# Side-chain substitutions in a minibinder against a short-chain dehydrogenase

The surface covered by the binder centred on a β-strand near the N-terminus of the target, a short-chain dehydrogenase from Streptomyces sp. CB02923, and extended over a neighbouring helix and several loops. All structures and binding outcomes described here came from computational prediction rather than measurement.

Target sequence: MIEQNEEAHIVNTASLAGLLTGGSLYGATKTAVVSLSETVHLELVEGGRKPRISVLCPGLVDTKIYLSQRNRPARLSDAGTIPPGWSADEARHSFQKFGTRPRTIGNEVVRAIHEERFYVLTHPEYKEHIKHRMDCILTNENPTRLPPPGT

Starting sequence of the 63-residue binder: GKKYIEIIVNIELPVSEEDMREIQEVLPEELKKLMNRPDPEAKARLYPKGGMWYIDLVVRARR

This is the structural model for those sequences.
Amino acid sequence: MIEQNEEAHIVNTASLAGLLTGGSLYGATKTAVVSLSETVHLELVEGGRKPRISVLCPGLVDTKIYLSQRNRPARLSDAGTIPPGWSADEARHSFQKFGTRPRTIGNEVVRAIHEERFYVLTHPEYKEHIKHRMDCILTNENPTRLPPPGT
Amino acid sequence: GKKYIEIIVNIELPVSEEDMREIQEVLPEELKKLMNRPDPEAKARLYPKGGMWYIDLVVRARR
Repeated sequence: MIEQNEEAHIVNTASLAGLLTGGSLYGATKTAVVSLSETVHLELVEGGRKPRISVLCPGLVDTKIYLSQRNRPARLSDAGTIPPGWSADEARHSFQKFGTRPRTIGNEVVRAIHEERFYVLTHPEYKEHIKHRMDCILTNENPTRLPPPGT
Repeated sequence: GKKYIEIIVNIELPVSEEDMREIQEVLPEELKKLMNRPDPEAKARLYPKGGMWYIDLVVRARR
């Protein structure tokens, strides 16, 4: 596919669910995308290869479907992005405060490619939740969930 | 071999077709600018699958 001496940058989509605990089968699948992408990145860098890879990890996207109510999913969990254990009201409140517009997703991908960043985290309000997962591992604590950002 | 620069972007989001079209309108043009090469070309597919919408985009230019 990529020939010798070619430069390339590949962006694949995972999800915040791939970096957090408790995303069910969807989360497990997205964790696999993140892990495989990390492996490819390491192999490219360690092999002195020119292609780069980024993994886009979006959270809740501010979509006209939700706001227009025309084709709104029956629940926010229908989109596969709301962690179990959050109430619909808590998720909606956090979404209203931190939701990311589609155009912003595109712009962040462009910026990540320009800056040669591997992780494209379009919802920085979830960095504390990612850290919490790691903290549980490092301190031998059983997994727990933080409440939605901004609550 | 050939000497090319490629940008390959695969986006998957649980959004409307209209929302993905907003990304599709911006992303190819911004990536062509980023390449900063004469005659860049972009090919994009926009399609639904399993409750998600997808963009598969390739932007290519000579080094």

Initially, the binder's first strand paired through backbone hydrogen bonds with the target between Glu7 and Thr13, while its first helix lay along the target from Pro102 to His114. Each variant was made from, and compared with, the best design so far, termed the incumbent. Substitutions always refer to the binder.

## Glu30→Asp

Binding to the target was examined for the Glu30→Asp variant, and the predicted result was a loss relative to the incumbent. Glu30, in the binder's first helix, had rested against target Val110. Aspartate is a methylene shorter and may have covered that valine less well, but the variant had no reliable pose to confirm this.

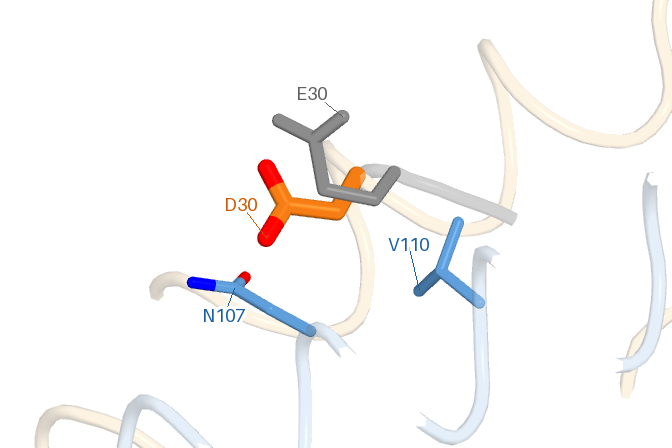
Glu30→Asp overlaid on the earlier pose near target Asn107 and Val110, with the old side chain gray, the new one orange and target residues blue. Only one of the repeated predictions is pictured each time, with dashes for its possible hydrogen bonds; the text goes by what most predictions agree on, which may be fewer bonds.

## Val9→Ile

The first-strand substitution Val9→Ile greatly weakened predicted binding. Valine had fitted against target Val11 and Val109, whereas the isoleucine variant could not be placed with confidence. The site may have lacked room for even one extra carbon.

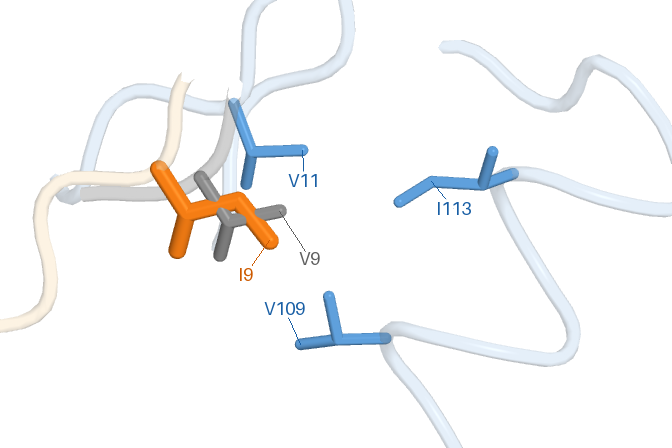
Val9→Ile beside target Val11, Val109 and Ile113.

## Ile5→Asp + Val15→Leu + Met52→Phe

Introducing Ile5→Asp + Val15→Leu + Met52→Phe raised predicted binding greatly, and this variant became the incumbent. In the binder's N-terminal loop, Ile5 had simply leaned on target Glu7; aspartate hydrogen-bonded to that residue's backbone, despite lying near the like-charged target Glu6. Leu15, in the loop after the first strand, kept valine's contact with target Val61 but not Thr63. On the third strand, methionine had only grazed target Tyr26, whereas the broad phenylalanine ring packed against both Tyr26 and Ala79. Binder Lys2 and Tyr4 also gained contacts. No single substitution could be credited.

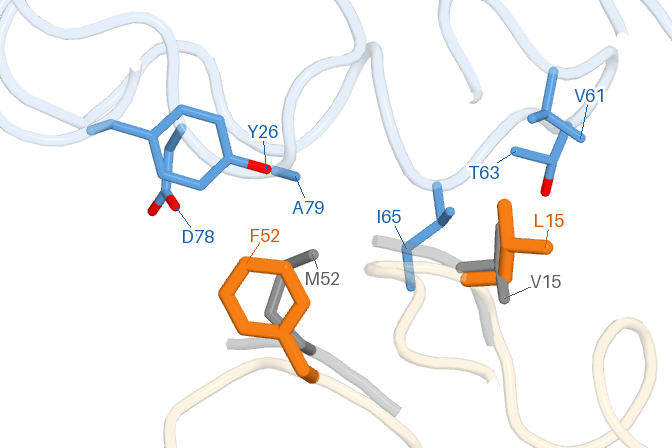
Val15→Leu and Met52→Phe among target Tyr26, Val61, Thr63 and Ala79.

## Pro14→Asp

For Pro14→Asp, the prediction was an improvement, and the substitution was carried forward. The loop proline had brushed target Ile65 and Thr81, and aspartate lay just as lightly against Asp62, Thr63 and Lys64. Elsewhere, binder Asp5 was no longer close to target Glu6, and binder Leu15 left target Val61. The contacts offered no clear explanation, though removing proline may have relaxed the loop.

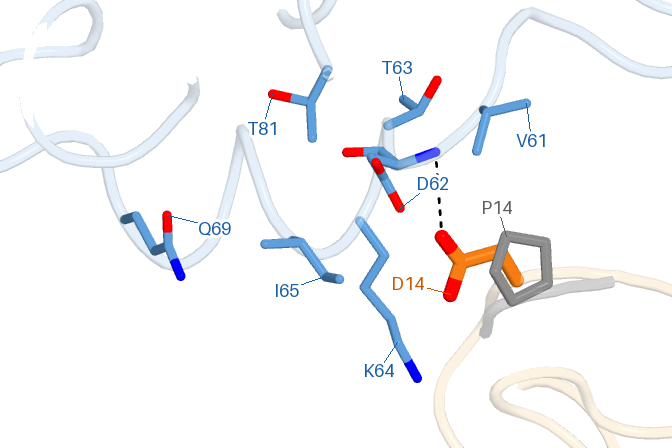
Pro14→Asp near target Asp62, Thr63, Lys64, Ile65 and Thr81.

## Lys3→Ser + Asp5→Ile + Glu6→Leu

When Lys3→Ser + Asp5→Ile + Glu6→Leu was examined, the computed result was a large loss. Binder Lys3 had scarcely reached target Glu7, while Asp5 and Glu6 had paired with the target backbone at Glu7 and His9. No dependable pose emerged, so the cause remained unresolved.

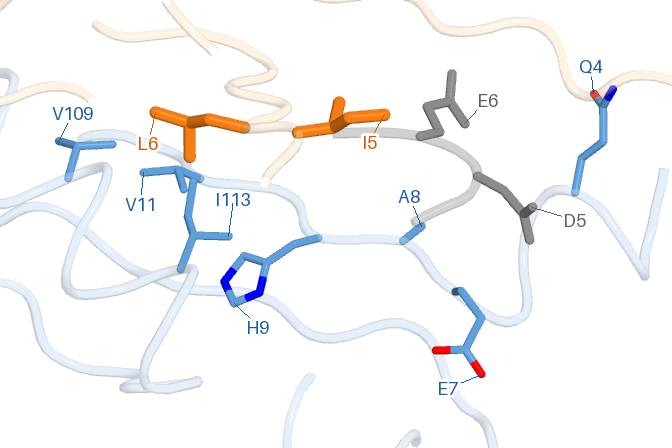
Asp5→Ile and Glu6→Leu overlaid on the earlier pose near target Glu7, Ala8 and His9.

## Glu6→Leu + Lys32→Pro + Lys43→Glu

Together, Glu6→Leu + Lys32→Pro + Lys43→Glu left predicted binding about as it was, and the incumbent stayed. Leu6 preserved the strand pairing and added nonpolar packing on target Ile2 and Ala8, although binder Val9 lost touch with target Val109. Positions 32 (first helix) and 43 (second strand) made no lasting target contact before or after. A helical proline could have offset a benefit from leucine.

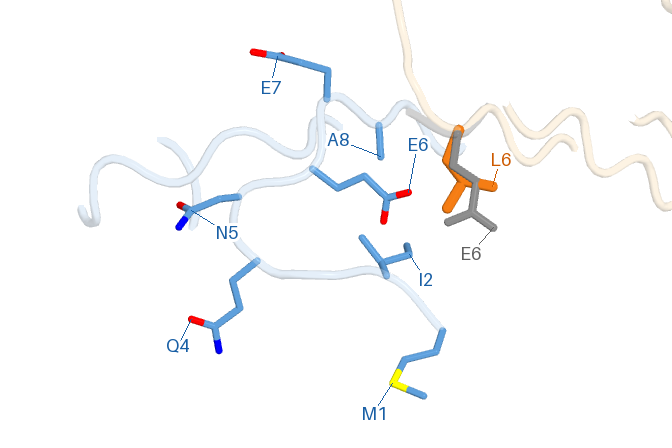
Glu6→Leu beside target Ile2, Glu7 and Ala8.

## Ile8→Tyr

Introducing Ile8→Tyr lowered predicted binding. Like isoleucine, tyrosine paired with target His9 and Val11 and packed on Ile10. However, binder Asn10 lost its hydrogen bond to target Asn12, while binder Arg63 gained a salt bridge to target Glu6. The larger ring may have disturbed the fit further along the strand.

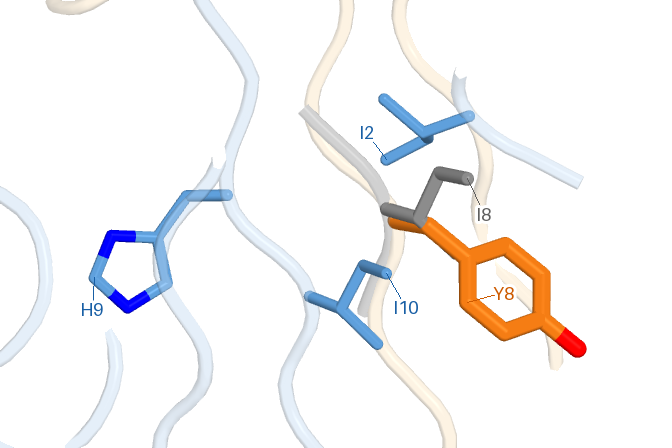
Ile8→Tyr beside target Ile2, His9 and Ile10.

## Glu6→Leu + Pro28→Ala + Ala61→Pro

The combination Glu6→Leu + Pro28→Ala + Ala61→Pro amounted to a predicted improvement and became the incumbent. Leu6 again kept glutamate's backbone bonds and packed on target Ile2. Neither position 28 (first helix) nor 61 (C-terminal loop) held a steady target contact in either form. Nevertheless, binder Leu15 and Asp19 engaged target Thr100, and binder Leu31 reached target Ile113. Because Leu6 had also appeared in a neutral variant, its partners may have mattered, perhaps through a more regular helix.

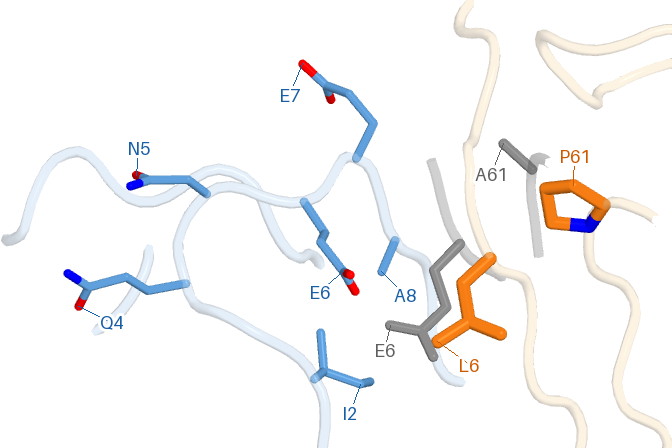
Glu6→Leu and Ala61→Pro, shown with target Ile2, Glu6, Glu7 and Ala8.

## Glu12→Gln + Asp14→Ser + Leu31→Phe

Modelling of Glu12→Gln + Asp14→Ser + Leu31→Phe indicated a large loss relative to the incumbent. On the binder strand, glutamine reduced the salt bridge with target Lys30 to a neutral hydrogen bond. Ser14 remained marginal to the interface, and helical Phe31 kept leucine's contacts with target Val110 and Ile113, but binder Ile7 lost Ile113. Either the missing charge or crowding by the ring could have contributed.

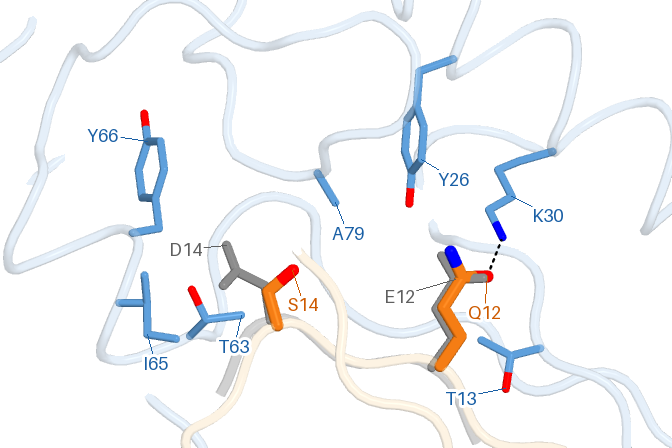
Glu12→Gln and Asp14→Ser near target Thr13, Lys30, Ile65 and Ala79.

## Asp5→Leu

The loop substitution Asp5→Leu sharply weakened predicted binding. Leucine retained the backbone bond to target Glu7, but its side chain moved from Glu7 to Glu6. Farther away, the binder lost its contacts with target Thr100, and binder Glu22 left target Pro102. As this substitution stood alone, it suggested that a short polar residue suited the loop better than a hydrophobic one.

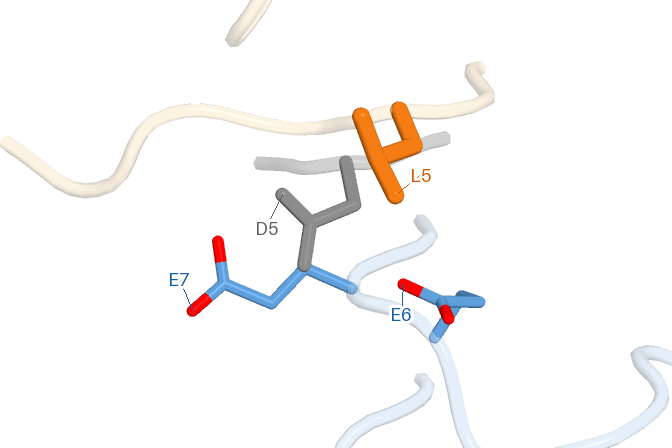
Asp5→Leu beside target Glu6 and Glu7.

## Ile11→Ser + Lys49→Arg + Gly51→Asn

Introducing Ile11→Ser + Lys49→Arg + Gly51→Asn lowered predicted binding substantially. Ile11 had packed on target Leu56; serine gave this up, with a backbone hydrogen bond to target Thr13 appearing instead, and the pose shifted. Positions 49 (second strand) and 51 (loop) stayed clear of the target. Loss of a hydrophobic anchor was the most direct explanation, although it was not isolated.

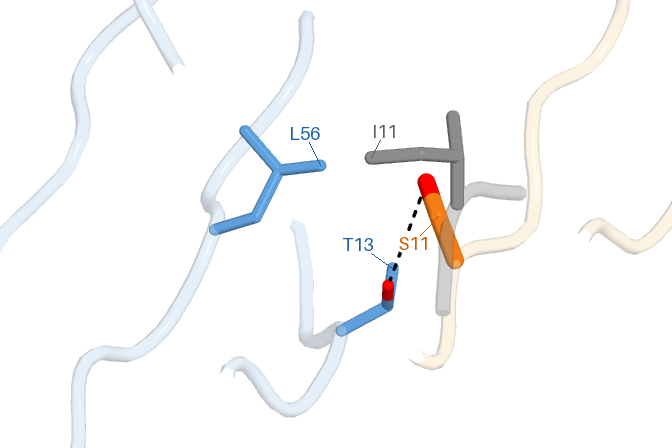
Ile11→Ser beside target Thr13 and Leu56.

## Asp5→Tyr + Ile23→Met + Lys49→Glu

For Asp5→Tyr + Ile23→Met + Lys49→Glu, the prediction was a major setback. Binder Asp5 had engaged target Glu7, helical Ile23 had sat on target Pro102 and Ile105, and Lys49 had made no stable contact. The variant's placement was uncertain, although the loss was consistent with bulk being unwelcome at position 5.

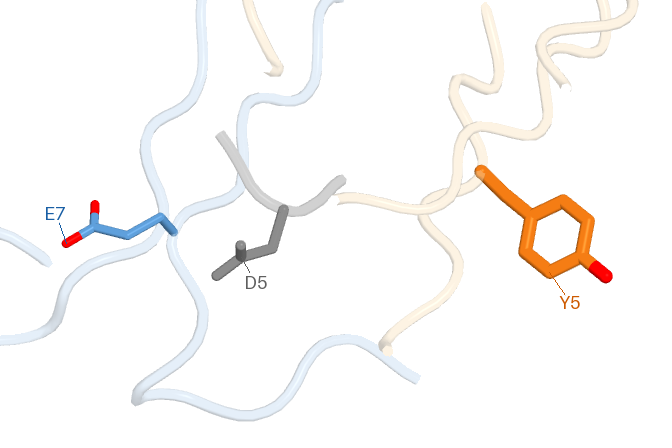
Asp5→Tyr overlaid on the earlier pose beside target Glu7.

## Lys2→Val + Leu15→Phe + Ile23→Glu

Binding was examined for Lys2→Val + Leu15→Phe + Ile23→Glu, and the predicted result was a loss. Near the binder's N-terminus, Lys2 had formed salt bridges with target Glu7 and Glu116; uncharged valine merely touched Glu116. Phe15 moved from leucine's site on target Val61 and Thr100 to Arg101, Pro102 and Ile105. Glu23 kept target Pro102 but lost Ile105, plausibly because a carboxylate suited that nonpolar patch poorly.

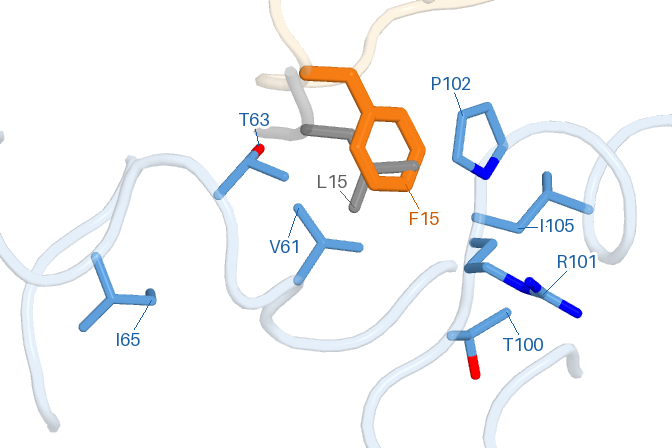
Leu15→Phe among target Val61, Thr100, Arg101, Pro102 and Ile105.

## Glu12→Tyr + Ile23→Leu + Gly50→Val

In the binder, Glu12→Tyr + Ile23→Leu + Gly50→Val weakened predicted binding. Tyrosine kept the contacts with target Thr13 but, like glutamine, offered target Lys30 a hydrogen bond in place of a salt bridge. Leu23 preserved packing on target Pro102 and Ile105, and loop position 50 remained outside the interface. The recurrence suggested, without proving, that the charge at position 12 mattered.

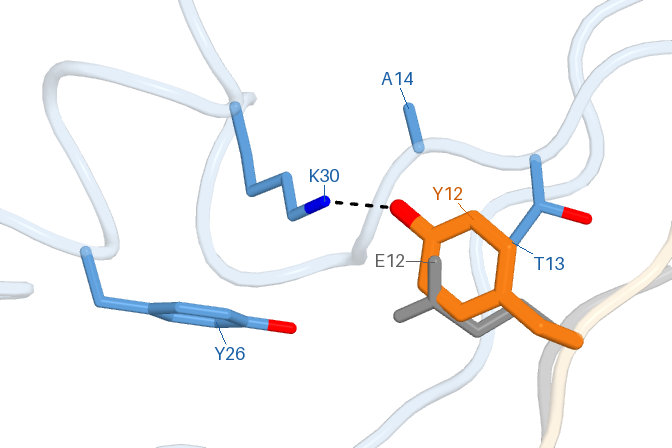
Glu12→Tyr near target Thr13, Tyr26 and Lys30.

## Lys2→His + Ile23→Trp + Pro48→His

Introducing Lys2→His + Ile23→Trp + Pro48→His reduced predicted binding considerably. His2 hydrogen-bonded to target Glu7 and Glu116 without lysine's salt bridges. Trp23 added contact with target Gly106 and a hydrogen bond to the Pro102 backbone, yet the binder lost target Leu56 and Thr100, as though the indole had wedged the partners apart. Position 48, on the second strand, made no persistent contact either way.

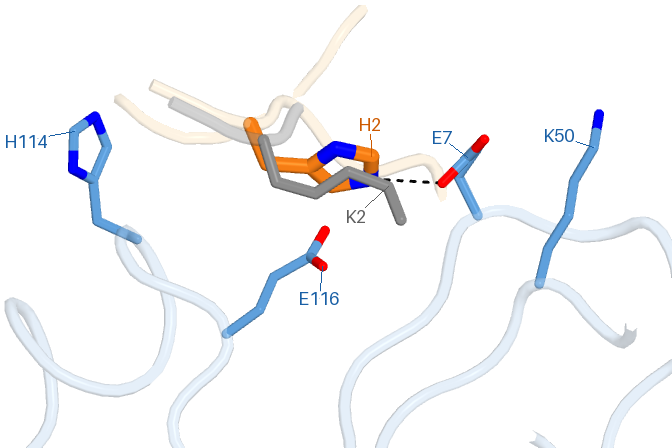
Lys2→His near target Glu7, His114 and Glu116.

## Asp5→Glu + Asp19→Leu + Glu30→Leu

The predicted outcome for Asp5→Glu + Asp19→Leu + Glu30→Leu was a large setback. Glu5 kept the backbone bond to target Glu7 but brought its charge close to target Glu6, and binder Lys2 and Tyr4 lost contacts. In the helix, Leu19 traded the hydrogen bond to target Thr100 for packing on Thr63, while Leu30 touched target Asn107 as well as Val110. The added nonpolar contact apparently did not compensate.

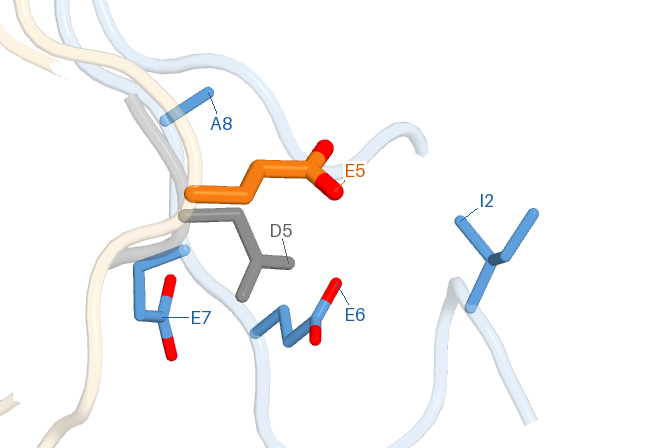
Asp5→Glu near target Ile2, Glu6, Glu7 and Ala8.

## The resulting design

The best design carried Ile5→Asp + Glu6→Leu + Pro14→Asp + Val15→Leu + Pro28→Ala + Met52→Phe + Ala61→Pro. It was predicted to bind far better than the starting design, with a confidently modelled interface.

Final sequence: GKKYDLIIVNIELDLSEEDMREIQEVLAEELKKLMNRPDPEAKARLYPKGGFWYIDLVVRPRR

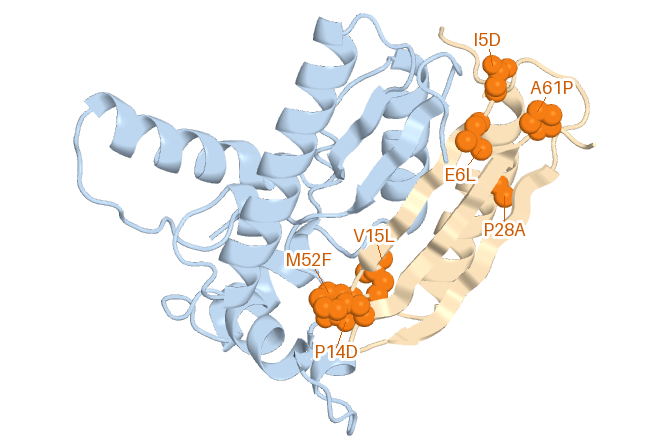
The final complex, with the target pale blue, the binder pale orange and side chains that differ from the start as orange spheres.

## What the target asked of a binder

The predictions favored a binder strand paired with the target from Glu7 to Thr13 and lined with aliphatic side chains: Leu6 on target Ile2, Ile8 on Ile10, Val9 on Val11 and Ile11 on Leu56. Alongside it, the binder's helical Ile23, Val26, Leu27, Leu31 and Leu34 covered the target from Pro102 to His114, and its Phe52 met target Tyr26.

Around this core, the favored designs placed binder Lys2 between target Glu7 and Glu116, Glu12 opposite target Lys30, and Leu15 and Asp19 against target Thr100. Single substitutions supported aspartate at binder positions 5 and 14, and argued against isoleucine at 9, tyrosine at 8, leucine at 5 and aspartate at 30. Combined substitutions argued more tentatively against neutralising positions 2 and 12, shrinking position 11, or placing charge or great bulk at position 23.